A nanobody against a DUF2795 domain-containing protein

An arginine on a helix stood out at the binding site of this target, a DUF2795 domain-containing protein from a Chloroflexota bacterium. Arginine offers a partner a positive charge, hydrogen-bond donors and a long side chain to lie against. The binder was a nanobody of 124 residues. However plausible, the structures and binding effects described here were all computed, and none was measured.

Target sequence: MAEREDPAVRGGEKGGRASLHSPKVSAAQIQVYLKGMDYPSGKQGIISKAKENGAPDNVMAFLNRLPEREYRRPNEVEQEFGKMKSA

Starting nanobody: QVQLVESGGGSVQAGGSLRLSCAASGSLSSFAIVAWFRQAPGKGREGVAVIDFMEFYADAVKGRFTISQDNAKNTLYLQMNSLKPEDTAMYYCAATKRKPSLSLRFSADEYDYWGQGTQVTVSS

Folding the sequences together gives this model.
């Protein structure tokens, strides 16, 4: 007979884990998903690399807001993030 | 057809806290942007907090209010701390599948889905 009762254990089955946001977008997280990016690149190239690297919806939402221009190095993407974060 | 239903409103003394909930009948993750708005009597509807690629807040509530989303429960929240009488308003959950420019993120006209509202009253 399998024993399936845990009479004394209430264990945090409803504790805390559903109350948190996903991790916030950060410059560091954006660069994780742009690993292997060839610069210079346009917005679409950046979006394509992030998709390839499995970027989550919030990172993709940020990248979709990038201005249409040439990005010559990784910090230019971070500069755009900083501008939007302060907007 | 997604429906939004707010709850958690009520009366509280200044300095108190409330947590508003907005239950969605469909997937909240299908929206590009989700938000809380408020409307005091005789005033226009104003944006309070928005989840875009990150959280944005109106200046009047920064540091006191926190917007959050729990996709597993399909619920949007607004934690309101250090409440003031000027926070008294009808609070609305709102969402859109469009992506407004950042300058319009607090504009009610950009949101297509609305709840019926929940009243928050803060007394002195």
């Amino acid at each position: 007979m399998a024993e399936r009762e845990d009479p004394a254990v209430r264990g945090g089955e409803k504790g805390g884990r559903a109350s948190l946001h996903s991790p916030k977008v950060s410059a560091a997280q954006i660069q994780v998903y742009l690993k292997g990016m060839d610069y210079p690149s346009g917005k679409q190239g950046i979006i394509s690399k992030a998709k390839e690297n499995g970027a989550p919806d919030n990172v993709m939402a940020f990248l979709n807001r990038l201005p249409e221009r040439e990005y010559r190095r990784p910090n230019e993407v971070e500069q755009e993030f900083g501008k939007m974060k302060s907007a | 057809q997604v429906q939004l239903v707010e709850s958690g409103g009520g009366s509280v003394q200044a300095g108190g806290s409330l947590r508003l909930s907005c239950a969605a009948s469909g997937s909240l993750s299908s929206f590009a942007i989700v938000a809380w708005f408020r409307q005091a009597p005789g005033k226009g509807r104003e944006g309070v907090a928005v989840i875009d690629f990150m959280e944005f807040y109106a200046d009047a509530v920064k540091g006191r209010f926190t917007i959050s989303q729990d996709n597993a429960k399909n619920t949007l929240y607004l934690q309101m701390n250090s409440l003031k009488p000027e926070d008294t308003a009808m609070y609305y959950c709102a969402a859109t599948k469009r992506k407004p420019s950042l300058s319009l993120r607090f504009s009610a006209d950009e949101y297509d889905y609305w709840g019926q509202g929940t009243q928050v009253t803060v007394s002195s």

Numbering runs sequentially along each chain and follows no antibody convention. At the start, the nanobody used its binding loops CDR2 and CDR3. In CDR2, Asp52 formed a salt bridge with the target's Arg65, and Phe53 nestled among target Ala61, Phe62, Arg65, Phe81 and Met84. Binder Met54 lay against target Lys85, and binder Glu55 paired with target Lys24. CDR3 contributed Lys99, Pro100, Leu102 and Arg105. Each trial edited the best design so far, called the working design, and was compared with it.

Trial 1. With Ala32Asp + Ser101Ala engineered into the binder, the target was predicted to find it a looser partner. Ala32 in CDR1 had made no lasting contact, and Ser101 in CDR3 had only grazed target Arg65. The variant could not be placed reliably on the target, and those sparse contacts did not explain the loss. The starting design was kept.

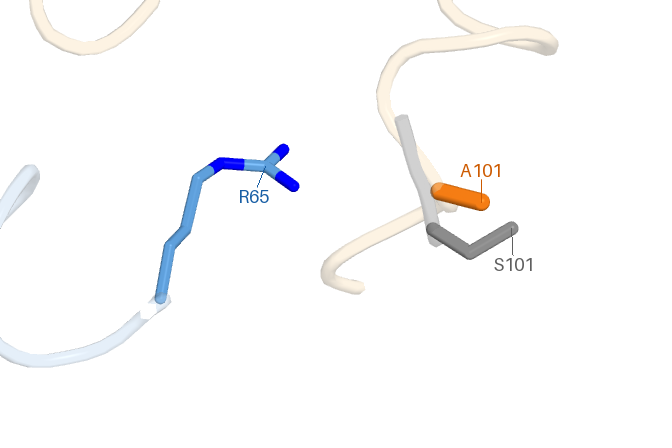
Ser101Ala beside target Arg65, with the old side chain gray, the new one orange and target residues blue. In every panel, a dashed line is a polar contact in that particular model; the text counts only contacts that most of the models share.

Trial 2. The model suggested that Ser29Lys + Lys99Gln + Ser101Ala enhanced recognition of the target. In CDR1, Lys29 formed a salt bridge with target Asp57, where serine had found no steady partner. Binder Gln99 kept the lysine's hydrogen bond to the backbone of target Ala61 and still lay along Arg65, but without a positive charge, which plausibly relieved repulsion. Binder Ala101 remained marginal, while Leu102 gained contact with target Ala87. No edit could be credited alone, and all three entered the working design.

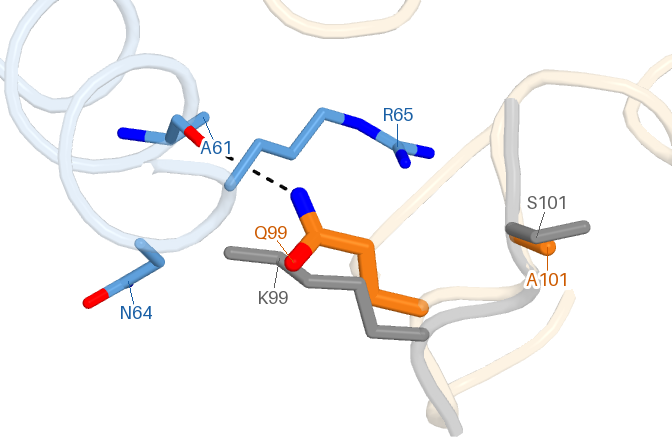
Lys99Gln + Ser101Ala with target Ala61, Asn64 and Arg65.

Trial 3. Introduced into the working design, Phe53Ile + Pro100Arg produced a large loss in predicted binding. The binder's Phe53 had occupied the largely nonpolar patch around target Phe62, Phe81 and Met84, and its Pro100 had made a backbone hydrogen bond to target Arg65. No dependable complex emerged. Isoleucine may have covered the patch poorly, and the new arginine may have brought like charges back together.

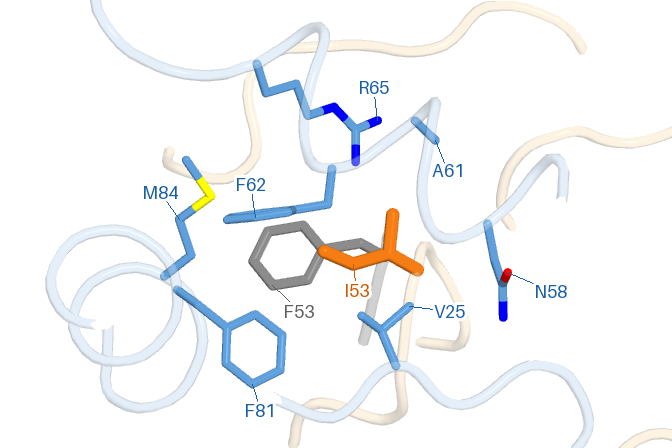
Phe53Ile among target Ala61, Phe62, Arg65, Phe81 and Met84.

Trial 4. In the calculations, Pro100Lys + Leu102Met was predicted to weaken binding. Binder Lys100 preserved the backbone hydrogen bond to target Arg65, and methionine met target Arg65, Met84 and Ala87 as leucine had, although the binder moved. The contacts therefore gave no clear reason. Losing proline's rigidity or adding positive charge near the arginine could have contributed.

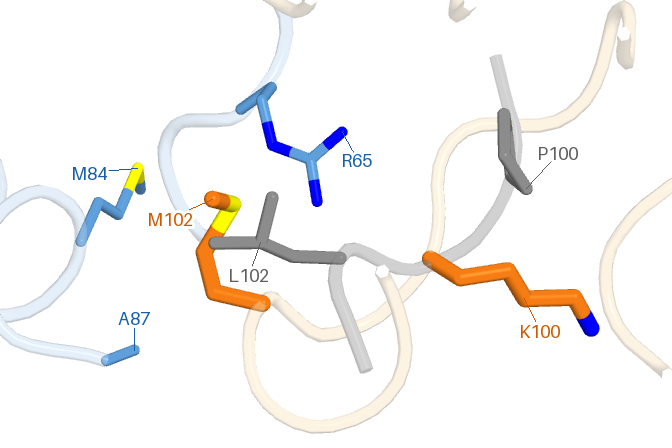
Pro100Lys + Leu102Met with target Arg65, Met84 and Ala87.

Trial 5. What Glu55Lys + Ala101Tyr did to modelled binding was reduce it sharply. In the working design, Glu55 had only brushed target Lys24, as Ala101 had brushed target Arg65. The variant's position was uncertain. Even lightly engaged residues can have constraints: one edit put a lysine near another lysine, and the other added a ring where there may have been little room.

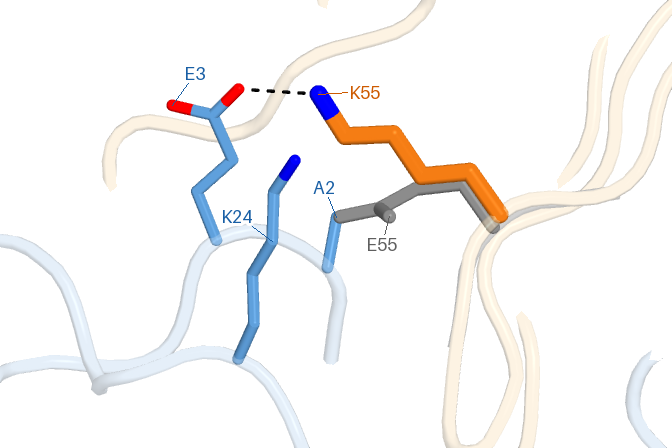
Glu55Lys with target Ala2, Glu3 and Lys24.

Trial 6. Once Asp52Glu + Leu102Gly was built in, the nanobody was expected to be a far looser partner. Its Asp52 had supplied the salt bridge to target Arg65, and its Leu102 had covered target Arg65, Met84 and Ala87. No trustworthy arrangement was found. Glutamate kept the charge but perhaps carried it too far, while glycine left no side chain for packing.

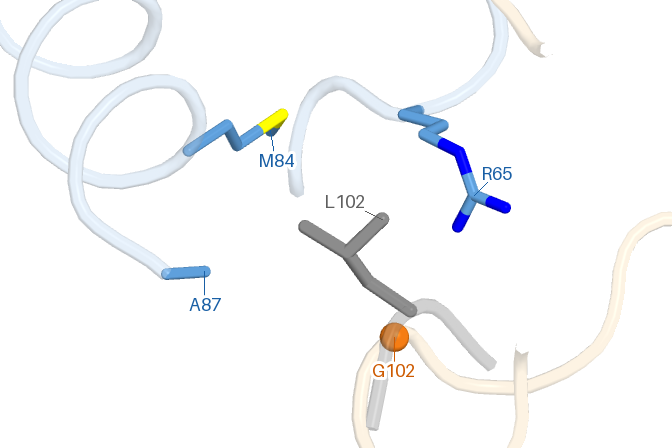
Leu102Gly near target Arg65, Met84 and Ala87, with the variant overlaid on the earlier design's pose.

Trial 7. According to the model, Leu102Tyr + Arg105Ile greatly enhanced recognition. Binder Tyr102 rested on target Met84 and Ala87 and formed a main-chain hydrogen bond with the backbone of Arg65. Binder Ile105 gave up the arginine's hydrogen bond to the backbone of target Ala87 and scarcely reached Arg65. The nanobody resettled, bringing its Ile33 against target Arg65, its Phe56 against target Met84 and its framework Lys62 into a hydrogen bond with the target's Ala87 backbone. Its Lys29 salt bridge was lost, as was the packing of its Gln99 on target Arg65. The gain may have come from this whole rearrangement, and both edits were carried forward.

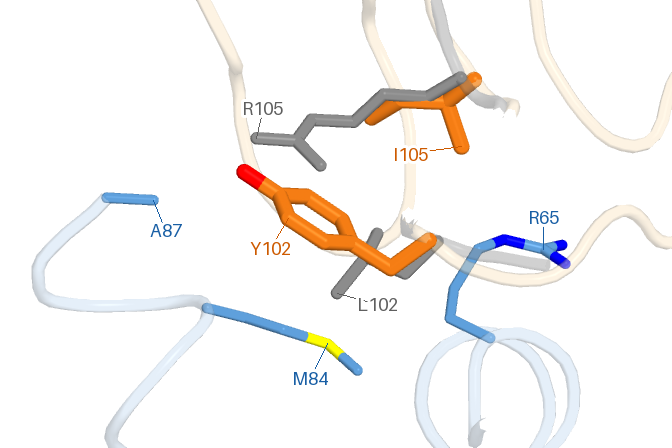
Leu102Tyr + Arg105Ile near target Arg65, Met84 and Ala87, with the old binder overlaid on the new pose.

Trial 8. The combination Lys29Ser + Ala32Asp + Asp109Glu was predicted to leave binding about the same. Binder Asp32 formed a salt bridge with target Arg65, which alanine had hardly reached, while binder positions 29 and 109 stayed disengaged. The nanobody shifted, its Ile33 packing and Gln99 hydrogen bond to target Arg65 disappeared, and its Tyr102 left target Ala87. Gains and losses apparently cancelled, and the working design stood.

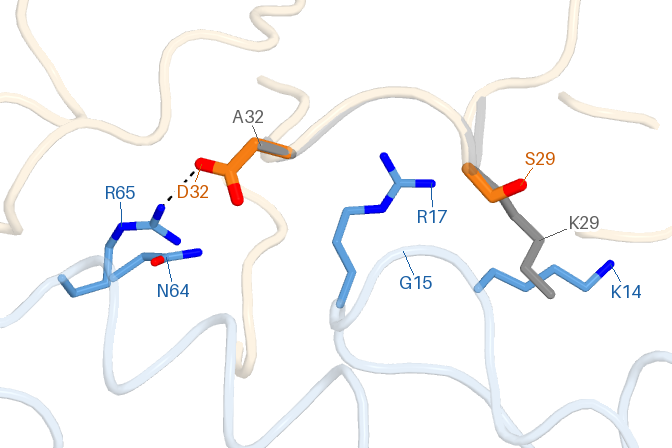
Lys29Ser + Ala32Asp near target Arg17, Asn64 and Arg65, with the old binder overlaid on the new pose.

Trial 9. Added to the working design, Ala32Asp + Leu104Gly + Asp109Glu produced essentially no net change in computed binding. Binder Asp32 again paired with target Arg65, and the binder's Ile33 and Gln99 again lost their holds on that residue. Positions 104 and 109 in CDR3 had no steady target contact before or after, consistent with their tolerating these edits.

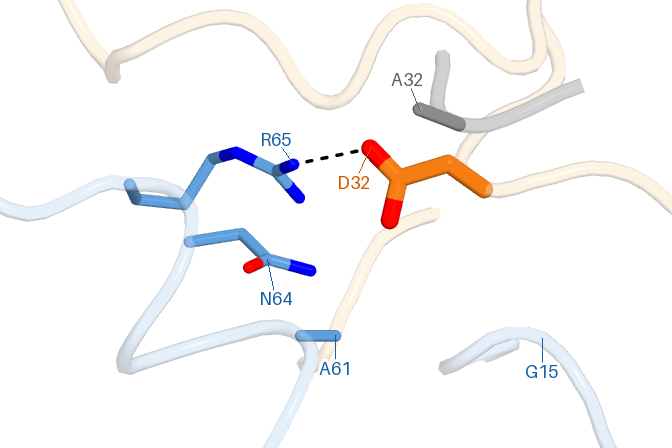
Ala32Asp with target Gly15, Ala61, Asn64 and Arg65.

Trial 10. The effect of Phe56Trp + Ala101Ser + Tyr102Gln on predicted binding was to reduce it greatly. The binder's Phe56 and Tyr102 had both leaned on target Met84, while its Ala101 had skimmed target Asn64, Arg65 and Leu66. The variant had no well-defined placement. Enlarging one ring and replacing the other with a polar amide may have spoiled the fit around the methionine.

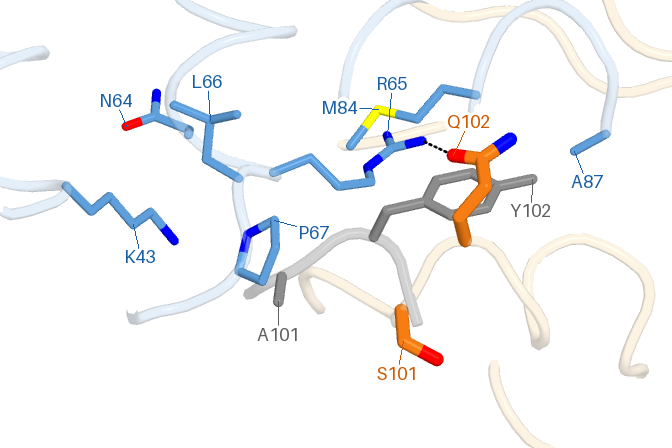
Ala101Ser + Tyr102Gln with target Asn64, Arg65, Leu66, Met84 and Ala87.

Trial 11. With Lys29Ser + Ala32Asp + Leu104Gly in place, the target was predicted to find the binder a practically unchanged partner. Binder Ser29 made glancing contact with target Arg17, and the new glycine made no steady contact. The salt bridge from binder Asp32 to target Arg65 returned, apparently offset as the binder lost its Ile33 and Gln99 interactions with that arginine and its Tyr102 contact with target Ala87.

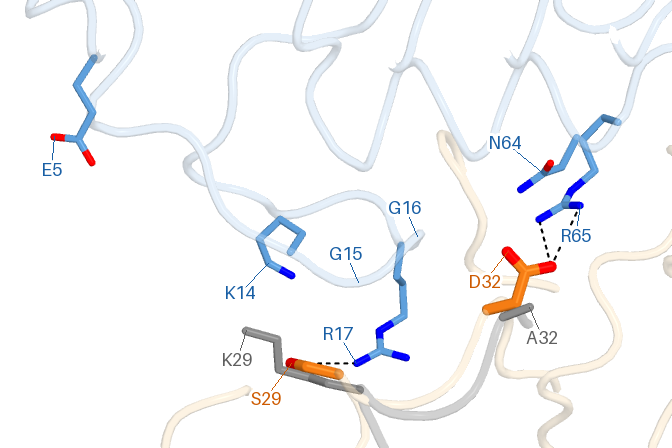
Lys29Ser + Ala32Asp with target Lys14, Arg17, Asn64 and Arg65.

Trial 12. The model indicated that Pro100Trp + Tyr102Arg severely hindered recognition. Both original CDR3 residues had made backbone hydrogen bonds to target Arg65, and the tyrosine had also covered target Met84 and Ala87. No reliable complex was obtained. Replacing proline may have altered the loop's shape, and another arginine would probably have been unwelcome beside the target's own.

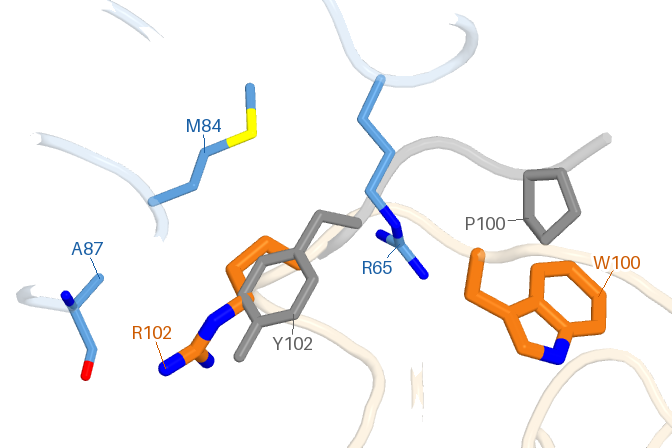
Pro100Trp + Tyr102Arg with target Arg65, Met84 and Ala87.

Trial 13. Placed in the working design, Ile33Leu + Phe56Leu caused a large loss in modelled binding. Close packing dwindled to a light touch both between binder position 33 and target Arg65 and between binder position 56 and target Met84. The nanobody moved, and a new hydrogen bond from its Tyr102 to the backbone of target Met84 did not compensate. Both replacements were hydrophobic, so shape probably mattered as well.

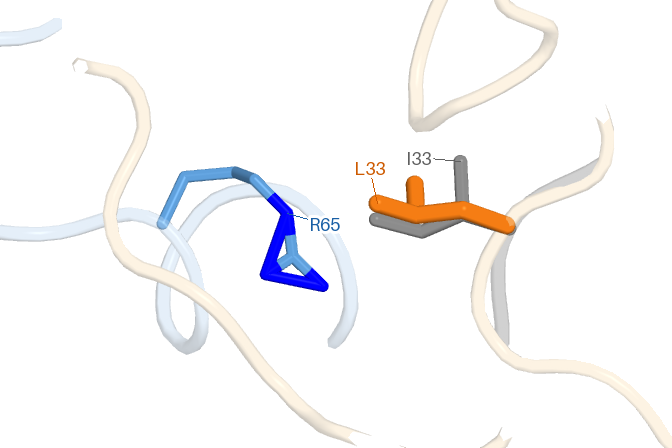
Ile33Leu beside target Arg65.

Trial 14. In the calculations, Phe56Leu + Ala101Ser was predicted to weaken binding. Binder Leu56 again scarcely reached target Met84, and the serine made only faint contacts with target Lys43, Asn64, Arg65 and Leu66. The binder shifted, and its Phe53 lost a contact with target Val25. The milder loss than in trial 13 hinted that keeping binder Ile33 helped, although neither trial isolated an edit.

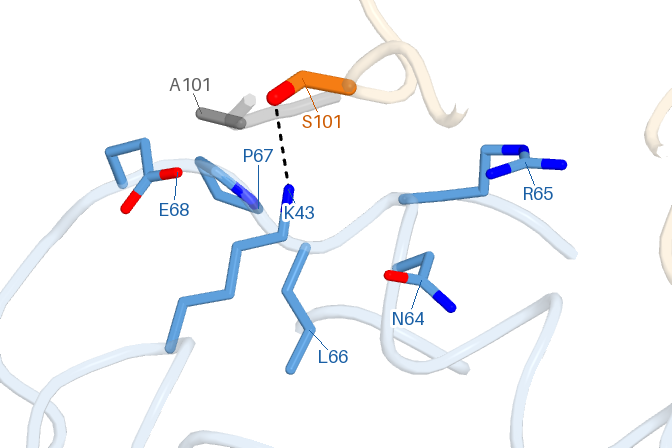
Ala101Ser with target Lys43, Asn64, Arg65 and Leu66.

Trial 15. What Ile33Gly + Gln99Phe + Ala101Ser did to computed binding was lower it steeply. Binder Ile33 had supported target Arg65, while binder Gln99 had hydrogen-bonded to that arginine and rested against target Asn64. The alanine had been peripheral. The variant could not be positioned with confidence, but glycine could hardly have replaced the packing, nor phenylalanine the polar amide.

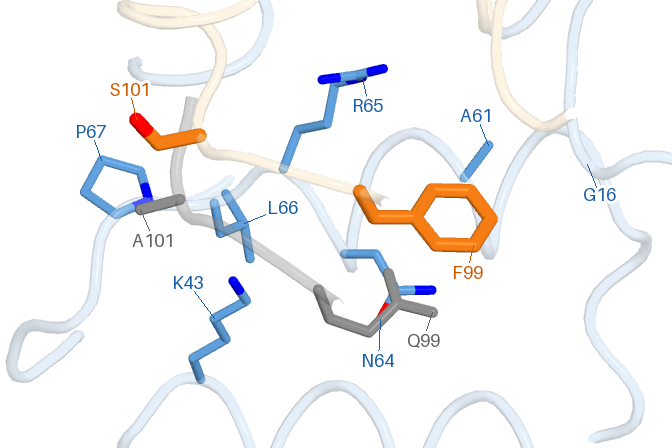
Gln99Phe + Ala101Ser with target Ala61, Asn64, Arg65 and Leu66.

Trial 16. Carrying Met54Ala + Phe56Ile + Gln99Ser, the nanobody was expected to be a much looser partner. Its Met54 had lain against target Lys85, its Phe56 against target Met84, and its Gln99 beside target Asn64 and Arg65. No convincing binding geometry remained. Every edit made a side chain smaller, so the binder may have fallen short of the target in several places at once.

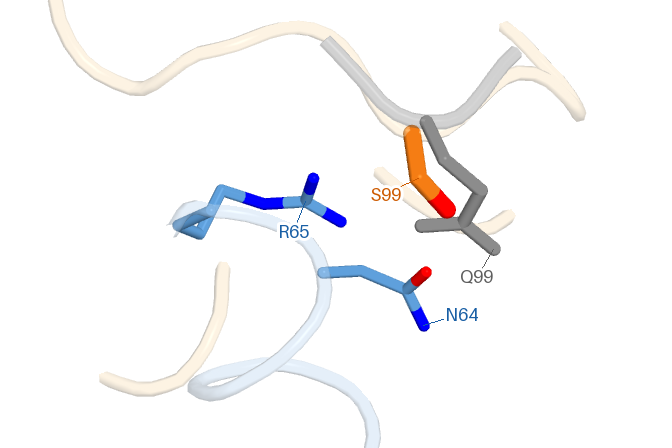
Gln99Ser near target Asn64 and Arg65, with the variant overlaid on the earlier design's pose.

Trial 17. The model suggested that Ile33Tyr + Phe53Leu + Ile105Val strongly hindered recognition. Binder Phe53 had spanned target Val25, Ala61, Phe62, Arg65, Phe81 and Met84. The binder's Ile33 had pressed on target Arg65, which its Ile105 had only grazed. With the variant's placement unresolved, plausible causes included an underfilled nonpolar patch and a poor fit for tyrosine beside the arginine.

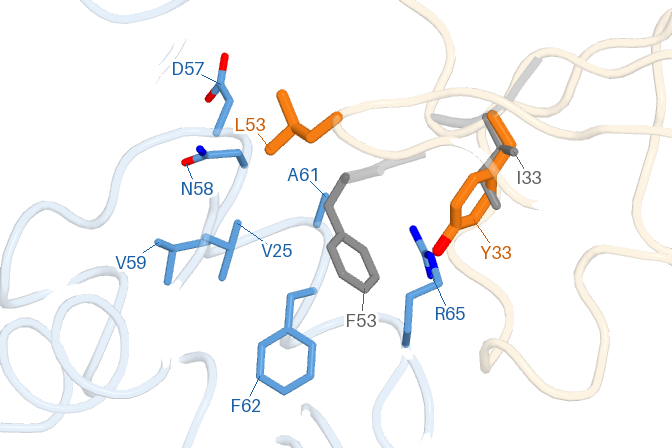
Ile33Tyr + Phe53Leu near target Val25, Ala61, Phe62 and Arg65, with the variant overlaid on the earlier design's pose.

Trial 18. Introduced into the working design, Ile33Leu + Phe53Trp + Pro100Thr produced a large drop in predicted binding. Each replaced residue had engaged target Arg65, isoleucine and phenylalanine by packing and proline through a backbone hydrogen bond. No dependable structure resulted. Tryptophan, though aromatic, may have been the wrong shape for the phenylalanine's patch, but either accompanying edit could also have been responsible.

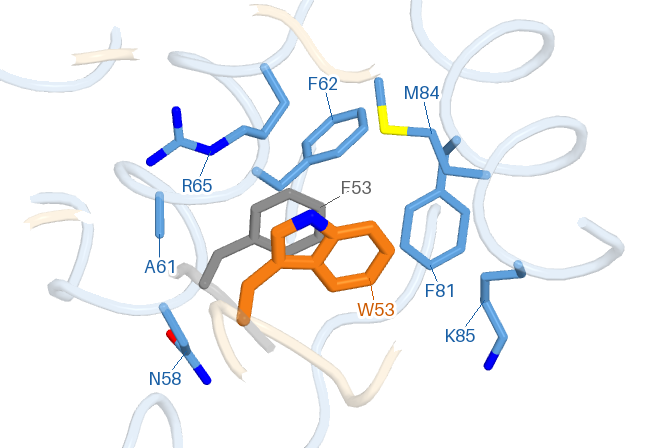
Phe53Trp among target Ala61, Phe62, Arg65, Phe81 and Met84.

Trial 19. The pair Lys29Ser + Ala32Asp was predicted to leave binding essentially unchanged. Binder position 29 had no steady partner in either form. Binder Asp32 made its salt bridge to target Arg65, while the nanobody shifted and lost its Ile33 packing and Gln99 hydrogen bond there. As in trials 8, 9 and 11, the new bridge seemed to replace existing interactions, and the edits were not kept.

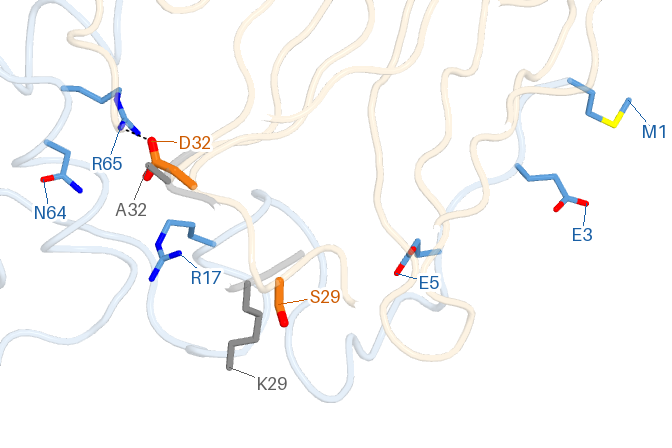
Lys29Ser + Ala32Asp with target Glu5, Arg17, Asn64 and Arg65.

The best design overall came from trial 7 and was predicted to bind far better than the start. It carried Ser29Lys + Lys99Gln + Ser101Ala + Leu102Tyr + Arg105Ile, and its interface was modelled with confidence.

Final nanobody: QVQLVESGGGSVQAGGSLRLSCAASGSLKSFAIVAWFRQAPGKGREGVAVIDFMEFYADAVKGRFTISQDNAKNTLYLQMNSLKPEDTAMYYCAATKRQPAYSLIFSADEYDYWGQGTQVTVSS

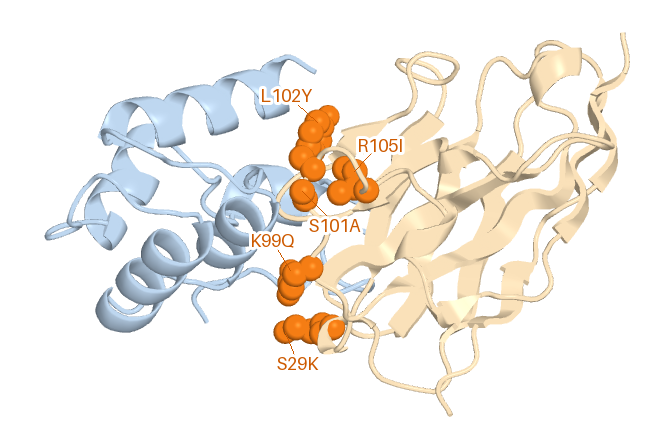
The whole final complex, with the target pale blue, the binder pale orange and the side chains that differ from the start as orange spheres.

The predictions favored a binder that surrounded target Arg65 with complementary chemistry: a carboxylate at Asp52, a branched hydrocarbon at Ile33, a neutral amide at Gln99, and backbone hydrogen bonds from Pro100 and Tyr102. On the neighboring nonpolar surface, they favored binder Phe53 against target Phe62 and Phe81, and the rings of binder Phe56 and Tyr102 against target Met84. The binder's Met54 and Lys62 completed the interface at target Lys85 and Ala87, with a small alanine at binder position 101 and an uncharged isoleucine at 105 on the margin.

Because edits always came in groups, these preferences remained inferences. The predictions disfavored combinations that put positive charge at binder positions 55, 100 or 102, changed the rings at 53, 56 or 102, or replaced Ile33 or Pro100. An extra salt bridge from binder position 32 brought no predicted gain, apparently because it displaced other partners of the same arginine.